# Substitutions in an antibody Fv against a DUF7683 domain

The site on this DUF7683 domain-containing protein from Propionibacteriales posed a mixed chemical problem: its strands and loops set acidic side chains beside aromatic rings, so a binder had to accommodate charge and nonpolar surface together. All structures and binding outcomes here were predicted, and none was measured.

Target sequence: MRVKREIAAYGEDDEFVFAQEFPEEKISELRPLFDYGDDDELYAGAYEVTDDIRDRVAAILGIELKPDLSYYVEASEAAD

Starting Fv: VH: QVQLVESGPALVKPTQTLTLTCSFSGFFLSKLRIKVSWIRQPPGKALEWLALIGHLDKKTYSSSLKTRLTISKDTSKSQVVLTMTNMDPVDTATYYCARTESLSPNTGDAFVLWGRGTLVTVSS VL: QPVLTQPPSASGTPGQRVTISCSGSSSNIGDNPVSWYQQVPGTAPKLLIYGNSERASGVPDRFSGSKSATSASLAISGLQSEDEADYYCAAPLGSGSKEFVFGGGTKLTVL

Predicted starting complex, target first:
Amino acid sequence: MRVKREIAAYGEDDEFVFAQEFPEEKISELRPLFDYGDDDELYAGAYEVTDDIRDRVAAILGIELKPDLSYYVEASEAAD
Amino acid sequence: QVQLVESGPALVKPTQTLTLTCSFSGFFLSKLRIKVSWIRQPPGKALEWLALIGHLDKKTYSSSLKTRLTISKDTSKSQVVLTMTNMDPVDTATYYCARTESLSPNTGDAFVLWGRGTLVTVSS
Amino acid sequence: QPVLTQPPSASGTPGQRVTISCSGSSSNIGDNPVSWYQQVPGTAPKLLIYGNSERASGVPDRFSGSKSATSASLAISGLQSEDEADYYCAAPLGSGSKEFVFGGGTKLTVL
């Protein structure tokens, strides 16, 4: 099973807007920013990019985050 | 394809709390960005929507039942759980969980895949 | 009164066209997409129509949906004996609401 890593954007009422894939190696830089409990690979949920970590996540991923959207780090099963 | 299976007690006494589990097979819940609804149907009667939990854990409840309902999910177990307090014989029904999603832009949500349902009887 | 009103029953003979109505208000059917569900007795419901008029995967094109003002309609043309079932409409309770409501259901009998 291959895992795909995405940062996903949501609008009002949790409406999905878009997602952008990022390289697996970025997980080691992202992990300390989230409260992951036993999920140290960030597999099991949608991890919210809160206001206090937004700039750091943007820098790690090399992306611009729109101020009117909510962002989450997510994992999914990649199709072969 | 994702399958949904409801589980819980077949018999509950009045005033007890009902706990129902909706189990998904084959996928992480986050993979499909899916929502889950609970819907019930008393014998011989119409469908009644109870609750929704979204991909991002946003919860919505039937206005008439909200004080009795709690919905949650455990993504590590691929499960959604509904609890309903203070059960009464009028709550006897088949309880369904259903995958809820917007299949196309601007078409809104629909209940796209249903479990087979589990009958809960509330009786002394 | 139910929020979404359907006739309690409908009937037709094989080959005929039958329509089932679903009446609501501006805040539910008027502002929101309607979906329709078929329930064969003893089974779980299945999605027929979403977004007022879009057929779900595997649904024959003899099933069609439409909406006008605060009323929605499910039409079944070329009626077949296997179409005998209960049919439910559903919509959000109000504008922008995530709370859903079902119609009371229509029992369709194929004579």

Numbering runs sequentially along each chain, not by an antibody scheme. Binder residues are marked HC (heavy chain) or LC (light chain), and unmarked residues belong to the target. Each trial modified the incumbent, the best design so far, and was compared with it.

## Trial 1: HC F28N, K31R, L56F

In CDR-H1, HC F28 packed on M1, while HC K31 lay against S76 and formed a salt bridge with E77. In CDR-H2, HC L56 packed on Y10, D14 and Y72. Predicted affinity after these substitutions was lower, and the starting design stayed. No reliable pose emerged. Arginine preserved the charge, so the altered nonpolar contacts were plausible but unproven causes.

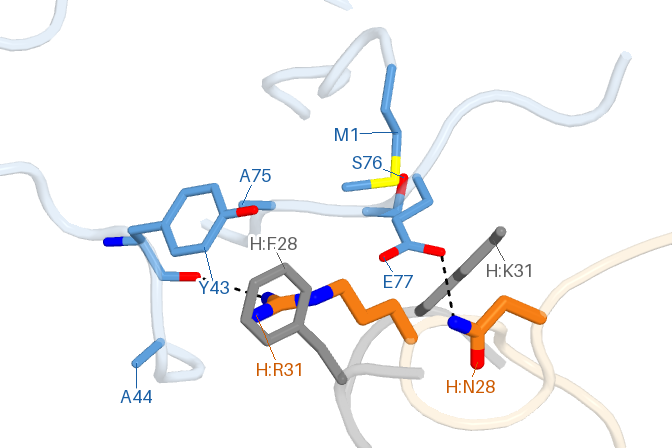
HC K31R and F28N near M1, S76 and E77, with old side chains gray, new ones orange and target residues blue. Dashes in these pictures mark polar contacts in a single prediction; a bond that most other predictions lack is treated as absent in the text.

## Trial 2: HC R33A, L56W, K58S

HC R33 in CDR-H1 formed salt bridges with E6 and E74, hydrogen-bonded to Y10 and packed on F16. HC K58 paired with D13 and rested on D14, near HC L56. The computed outcome against the incumbent was a loss, with no dependable pose. Removing positive charges from an acidic site probably hurt, though the bulky tryptophan may have contributed.

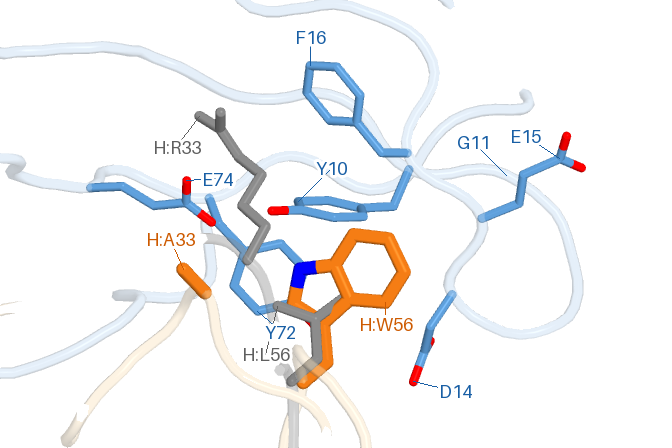
HC R33A and L56W near Y10, F16 and E74, with the variant laid onto the earlier pose.

## Trial 3: HC R33D, L56V, K58M

The same positions changed, again removing the salt bridges to E6, E74 and D13. So edited, the binder was predicted to bind less strongly, and its placement was uncertain. Aspartate would likely repel the glutamates that arginine had attracted.

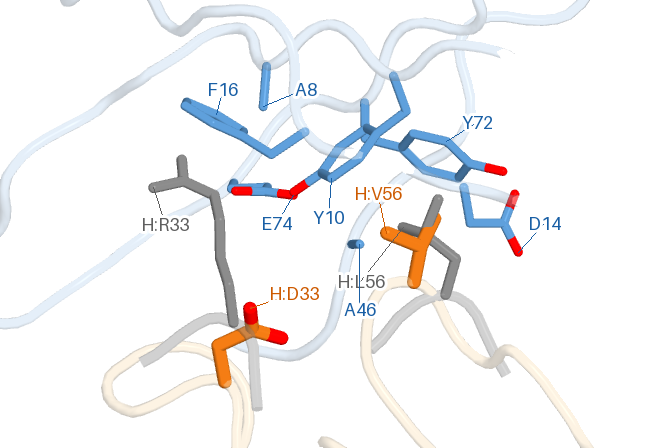
HC R33D and L56V near Y10, Y72 and E74.

## Trial 4: HC R33Y, L56M

These substitutions replaced the arginine between the glutamates and the leucine against Y10 and Y72. Following them, modelled binding was weaker, without a credible pose. Tyrosine can pack and hydrogen-bond, but presumably could not replace the charge.

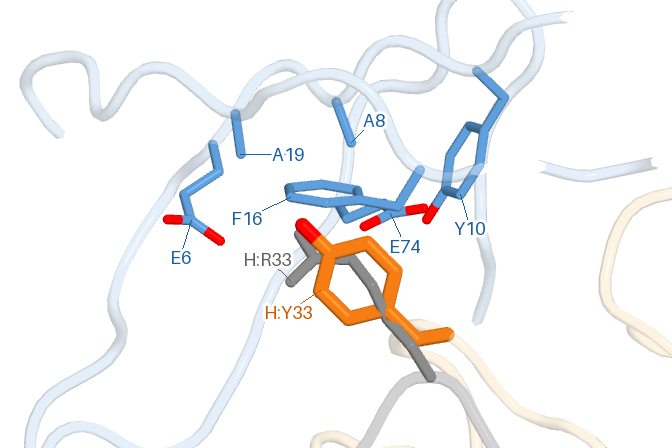
HC R33Y near E6, Y10, F16 and E74.

## Trial 5: HC F28N, R33H, L56I

This set altered the contacts with M1, the glutamates and the tyrosines. The predicted consequence for complex formation was a loss, and no pose was trustworthy. Histidine is shorter than arginine and mostly neutral, but every HC R33 substitution had come with one at HC L56, so their effects were inseparable.

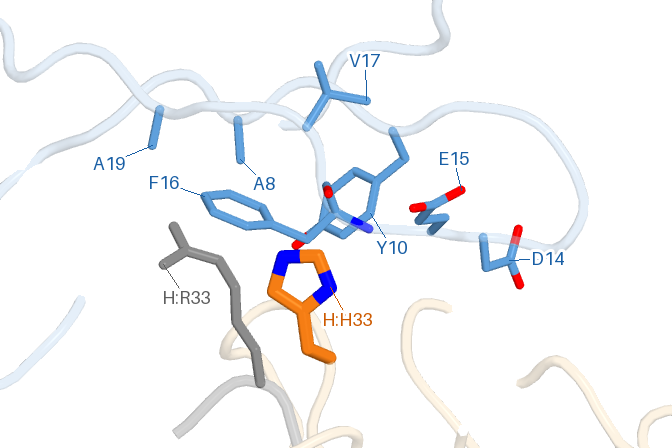
HC R33H near Y10 and F16, with the variant laid onto the earlier pose.

## Trial 6: HC F28S, K31T, H55V

HC F28 covered M1 and HC K31 paired with E77, while HC H55 in CDR-H2 packed on Y10 and hydrogen-bonded to Y10 and E74. Predicted affinity came out lower, leaving the starting design as incumbent. With no settled pose, the loss could not be assigned to any one of the smaller side chains.

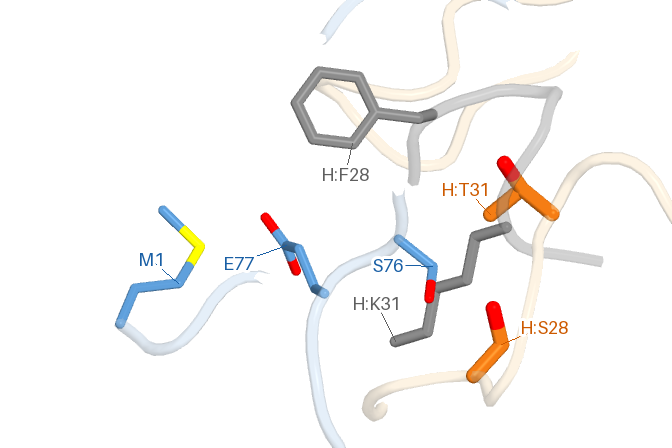
HC K31T and F28S near M1, S76 and E77.

## Trial 7: HC F27N, K31T

HC F27 only grazed E77, the salt-bridge partner of HC K31. The computed outcome was a gain, and this variant became the incumbent. HC N27 remained marginal, and HC T31 made no lasting contact. The pose shifted: HC L29 met S76, HC L32 met A46, and HC S30 made a backbone hydrogen bond with A75. Hydrogen bonds from HC R33 to Y10 and HC H55 to E74 disappeared. Reseating of CDR-H1 may have outweighed those losses.

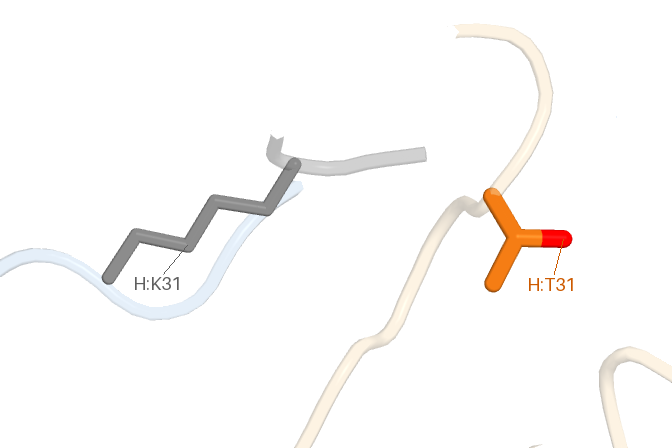
HC K31T, with the old binder laid onto the new pose and no target residue close enough to draw.

## Trial 8: HC N27F, S104V and LC P92Y

HC N27 brushed E77, while HC S104 in CDR-H3 and LC P92 in CDR-L3 had no steady contacts. With these substitutions the binder was predicted to bind far more strongly, and all were kept. HC F27 skimmed E77, HC V104 skimmed F16, and LC Y92 made no steady contact. The pose moved again, bringing HC S30 onto A44 and G45. Such slight direct contacts suggested an indirect effect, perhaps on loop shape.

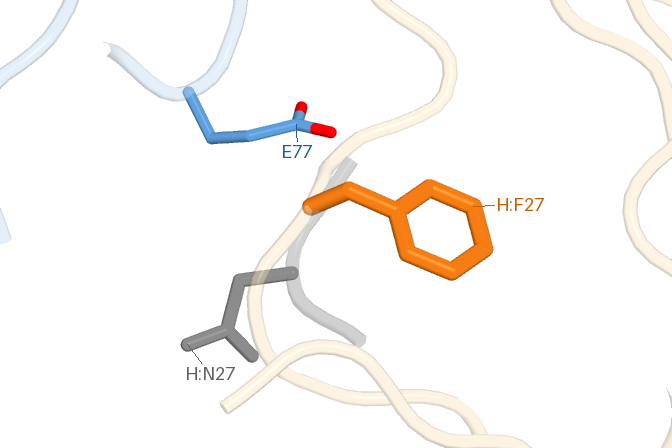
HC N27F beside E77.

## Trial 9: HC F27H

The restored phenylalanine had only glancing contact with E77. Following its replacement, modelled binding was far weaker, and phenylalanine stayed. Histidine touched E77 just as lightly. Elsewhere, HC K35 gained a salt bridge with E15, but HC L32 left D14 and HC R33 lost its hydrogen bond to Y10. Phenylalanine may have supported this arrangement of the loop, although asparagine had been tolerated in an earlier pose.

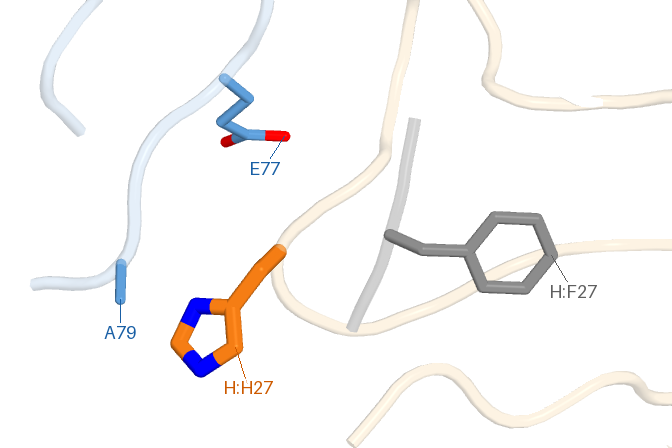
HC F27H near E77 and A79, with the old binder laid onto the new pose.

## Trial 10: HC L32R

HC L32 now packed on Y10, D14 and Y72, as HC L56 originally had, and its backbone hydrogen-bonded to E74. The predicted consequence for the complex was a large loss, with no reliable pose, and leucine was retained. Despite the nearby acids, this spot apparently suited a compact nonpolar side chain against the tyrosine rings.

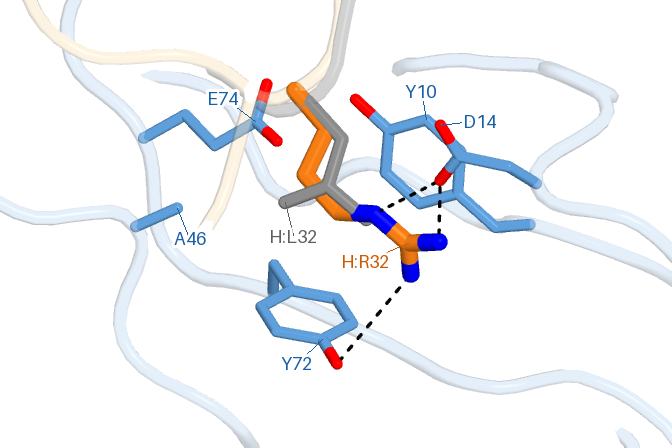
HC L32R near Y10, D14, Y72 and E74.

## Trial 11: HC T31V, H55I, S102I, D109N

HC T31 rested on E74, and HC H55 packed on G45 and A46, hydrogen-bonding to the A46 backbone. In CDR-H3, HC S102 grazed F16 and HC D109 had no steady contact. Predicted affinity was far lower, and the set was dropped. No convincing pose remained to show which substitution was responsible.

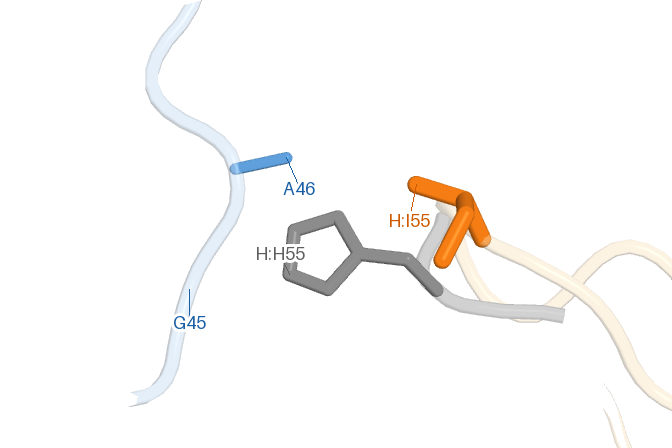
HC H55I near G45 and A46, with the variant laid onto the earlier pose.

## Trial 12: HC G26I

HC G26 in CDR-H1 lightly touched M1 and E77. The computed outcome was a large loss, so glycine stayed. Isoleucine only brushed A44. HC F27 moved onto M1, V3 and Y43, while HC F28 lost M1 and Y43 and HC L32 lost D14. A branched residue probably disfavored a loop conformation that glycine allowed.

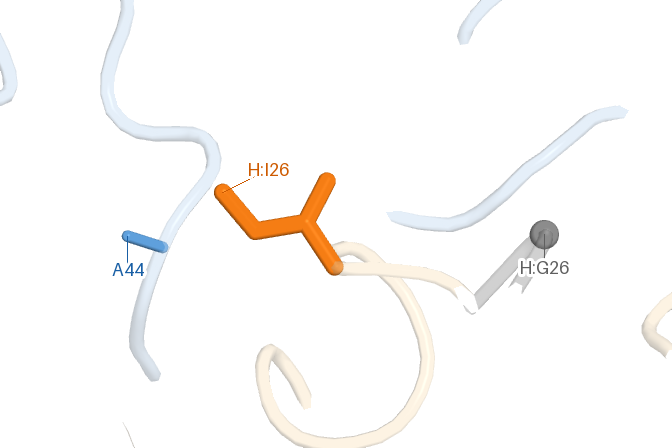
HC G26I near A44, with the old binder laid onto the new pose.

## Trial 13: HC S30L, T31N, V104K, N106M

HC S30 packed on A44 and G45 and hydrogen-bonded to the A75 backbone, and HC T31 lay on E74. HC V104 grazed F16, and HC N106 grazed E15 and F16. So edited, the binder was expected to bind more strongly and became the incumbent.

HC L30 packed on A75 and S76, while HC N31 kept E74 and took over hydrogen bonding to A75. HC K104 remained peripheral. HC M106 packed on E15 and V17 and formed a backbone-to-backbone hydrogen bond with F16. Closer packing by both loops likely helped, though no substitution was isolated.

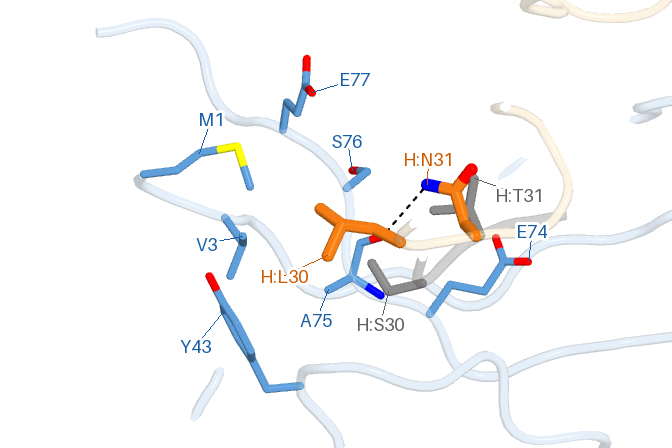
HC S30L and T31N near E74, A75 and S76.

## Trial 14: HC H55V

HC H55 lay against G45 and A46 and hydrogen-bonded to the A46 backbone. Following this substitution, modelled binding was stronger, and valine was carried forward. It made only faint contact with A46, so the contacts did not explain the gain. The same substitution had accompanied a loss in trial 6, with different partners and a different incumbent pose.

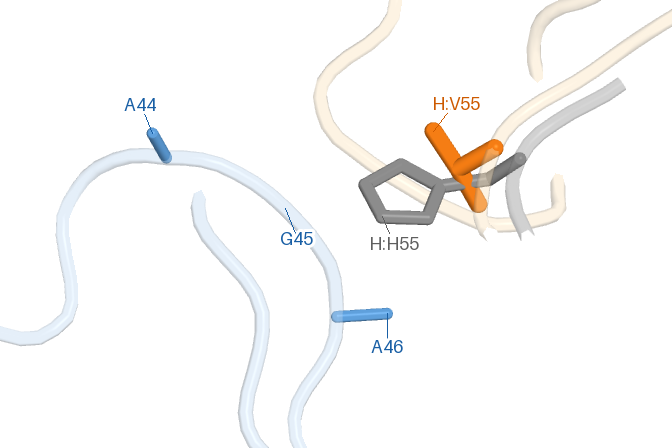
HC H55V near A44, G45 and A46.

## Trial 15: HC L30S, M106N, F111L and LC E54N

HC L30 packed on M1, A75 and S76, and HC M106 engaged E15 through V17. HC F111 in CDR-H3 and LC E54 in CDR-L2 had no steady contacts. The predicted consequence was a loss, and the incumbent stood. HC S30 returned to A44 and the A75 backbone, HC N106 merely skimmed E15 and F16, and LC K98 left D13. This was consistent with leucine or methionine helping, although the other substitutions could have mattered.

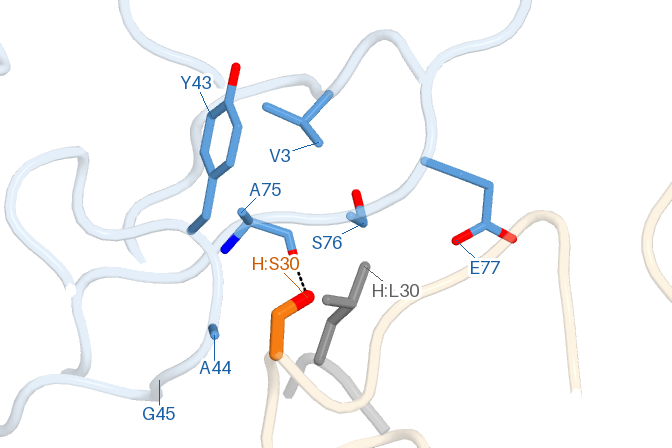
HC L30S near A44, A75 and S76.

## Trial 16: HC F27K, L32M, K104F

HC F27 brushed M1 and E77, HC L32 packed on Y10, D14 and Y72, and HC K104 grazed F16. Predicted affinity was far lower, with no dependable pose, and the set was discarded. Both CDR-H1 positions had been sensitive to single substitutions, making them the likelier causes.

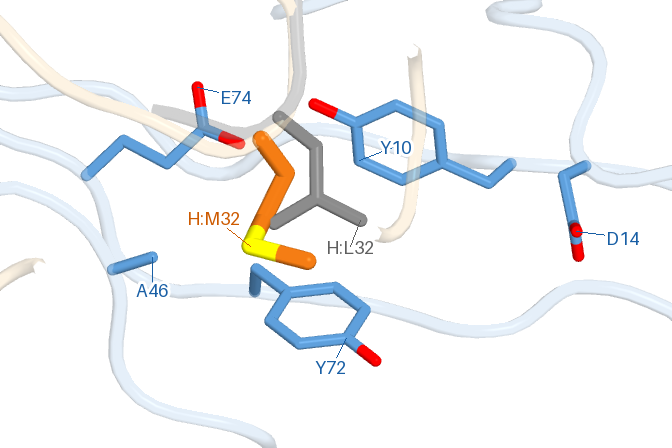
HC L32M near Y10, D14, Y72 and E74.

## The final design and what the target favored

The best design came from trial 14 and was predicted to bind far better than the start, with a confidently modelled interface. It carried HC S30L, K31N, H55V, S104K and N106M, plus LC P92Y.

Final Fv: VH: QVQLVESGPALVKPTQTLTLTCSFSGFFLLNLRIKVSWIRQPPGKALEWLALIGVLDKKTYSSSLKTRLTISKDTSKSQVVLTMTNMDPVDTATYYCARTESLKPMTGDAFVLWGRGTLVTVSS VL: QPVLTQPPSASGTPGQRVTISCSGSSSNIGDNPVSWYQQVPGTAPKLLIYGNSERASGVPDRFSGSKSATSASLAISGLQSEDEADYYCAAYLGSGSKEFVFGGGTKLTVL

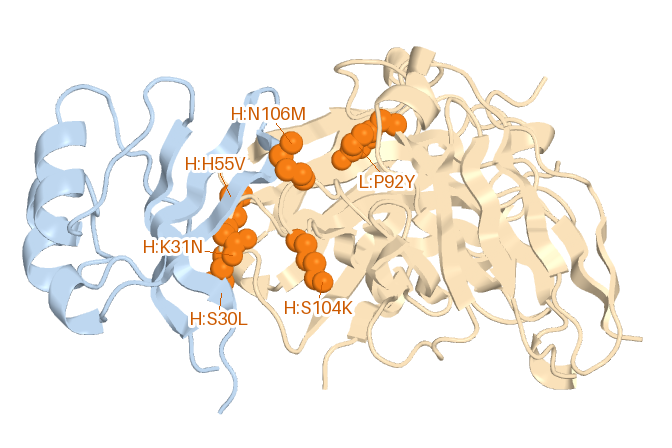
The whole final complex, with the target pale blue, the binder pale orange and side chains that differ from the start as orange spheres.

The predictions favored an interface led by CDR-H1, with leucine at HC 32 against Y10 and Y72, and arginine at HC 33 reaching E6 and E74 across Y10 and F16. Nonpolar HC F28 and HC L30 covered M1, and polar HC N31 bonded to the A75 backbone. In CDR-H3, HC S102, HC P105 and HC M106 lined the strand from E15 to V17. Basic side chains met the remaining acids: HC K58 at D14, HC R99 at E77 and LC K98 at D13.

The predictions also favored keeping HC G26 and HC F27 despite their slight contacts, and valine over histidine at HC 55 in the final pose. They argued against bulk at HC 26, arginine at HC 32 and, on evidence from combined substitutions only, giving up the arginine at HC 33.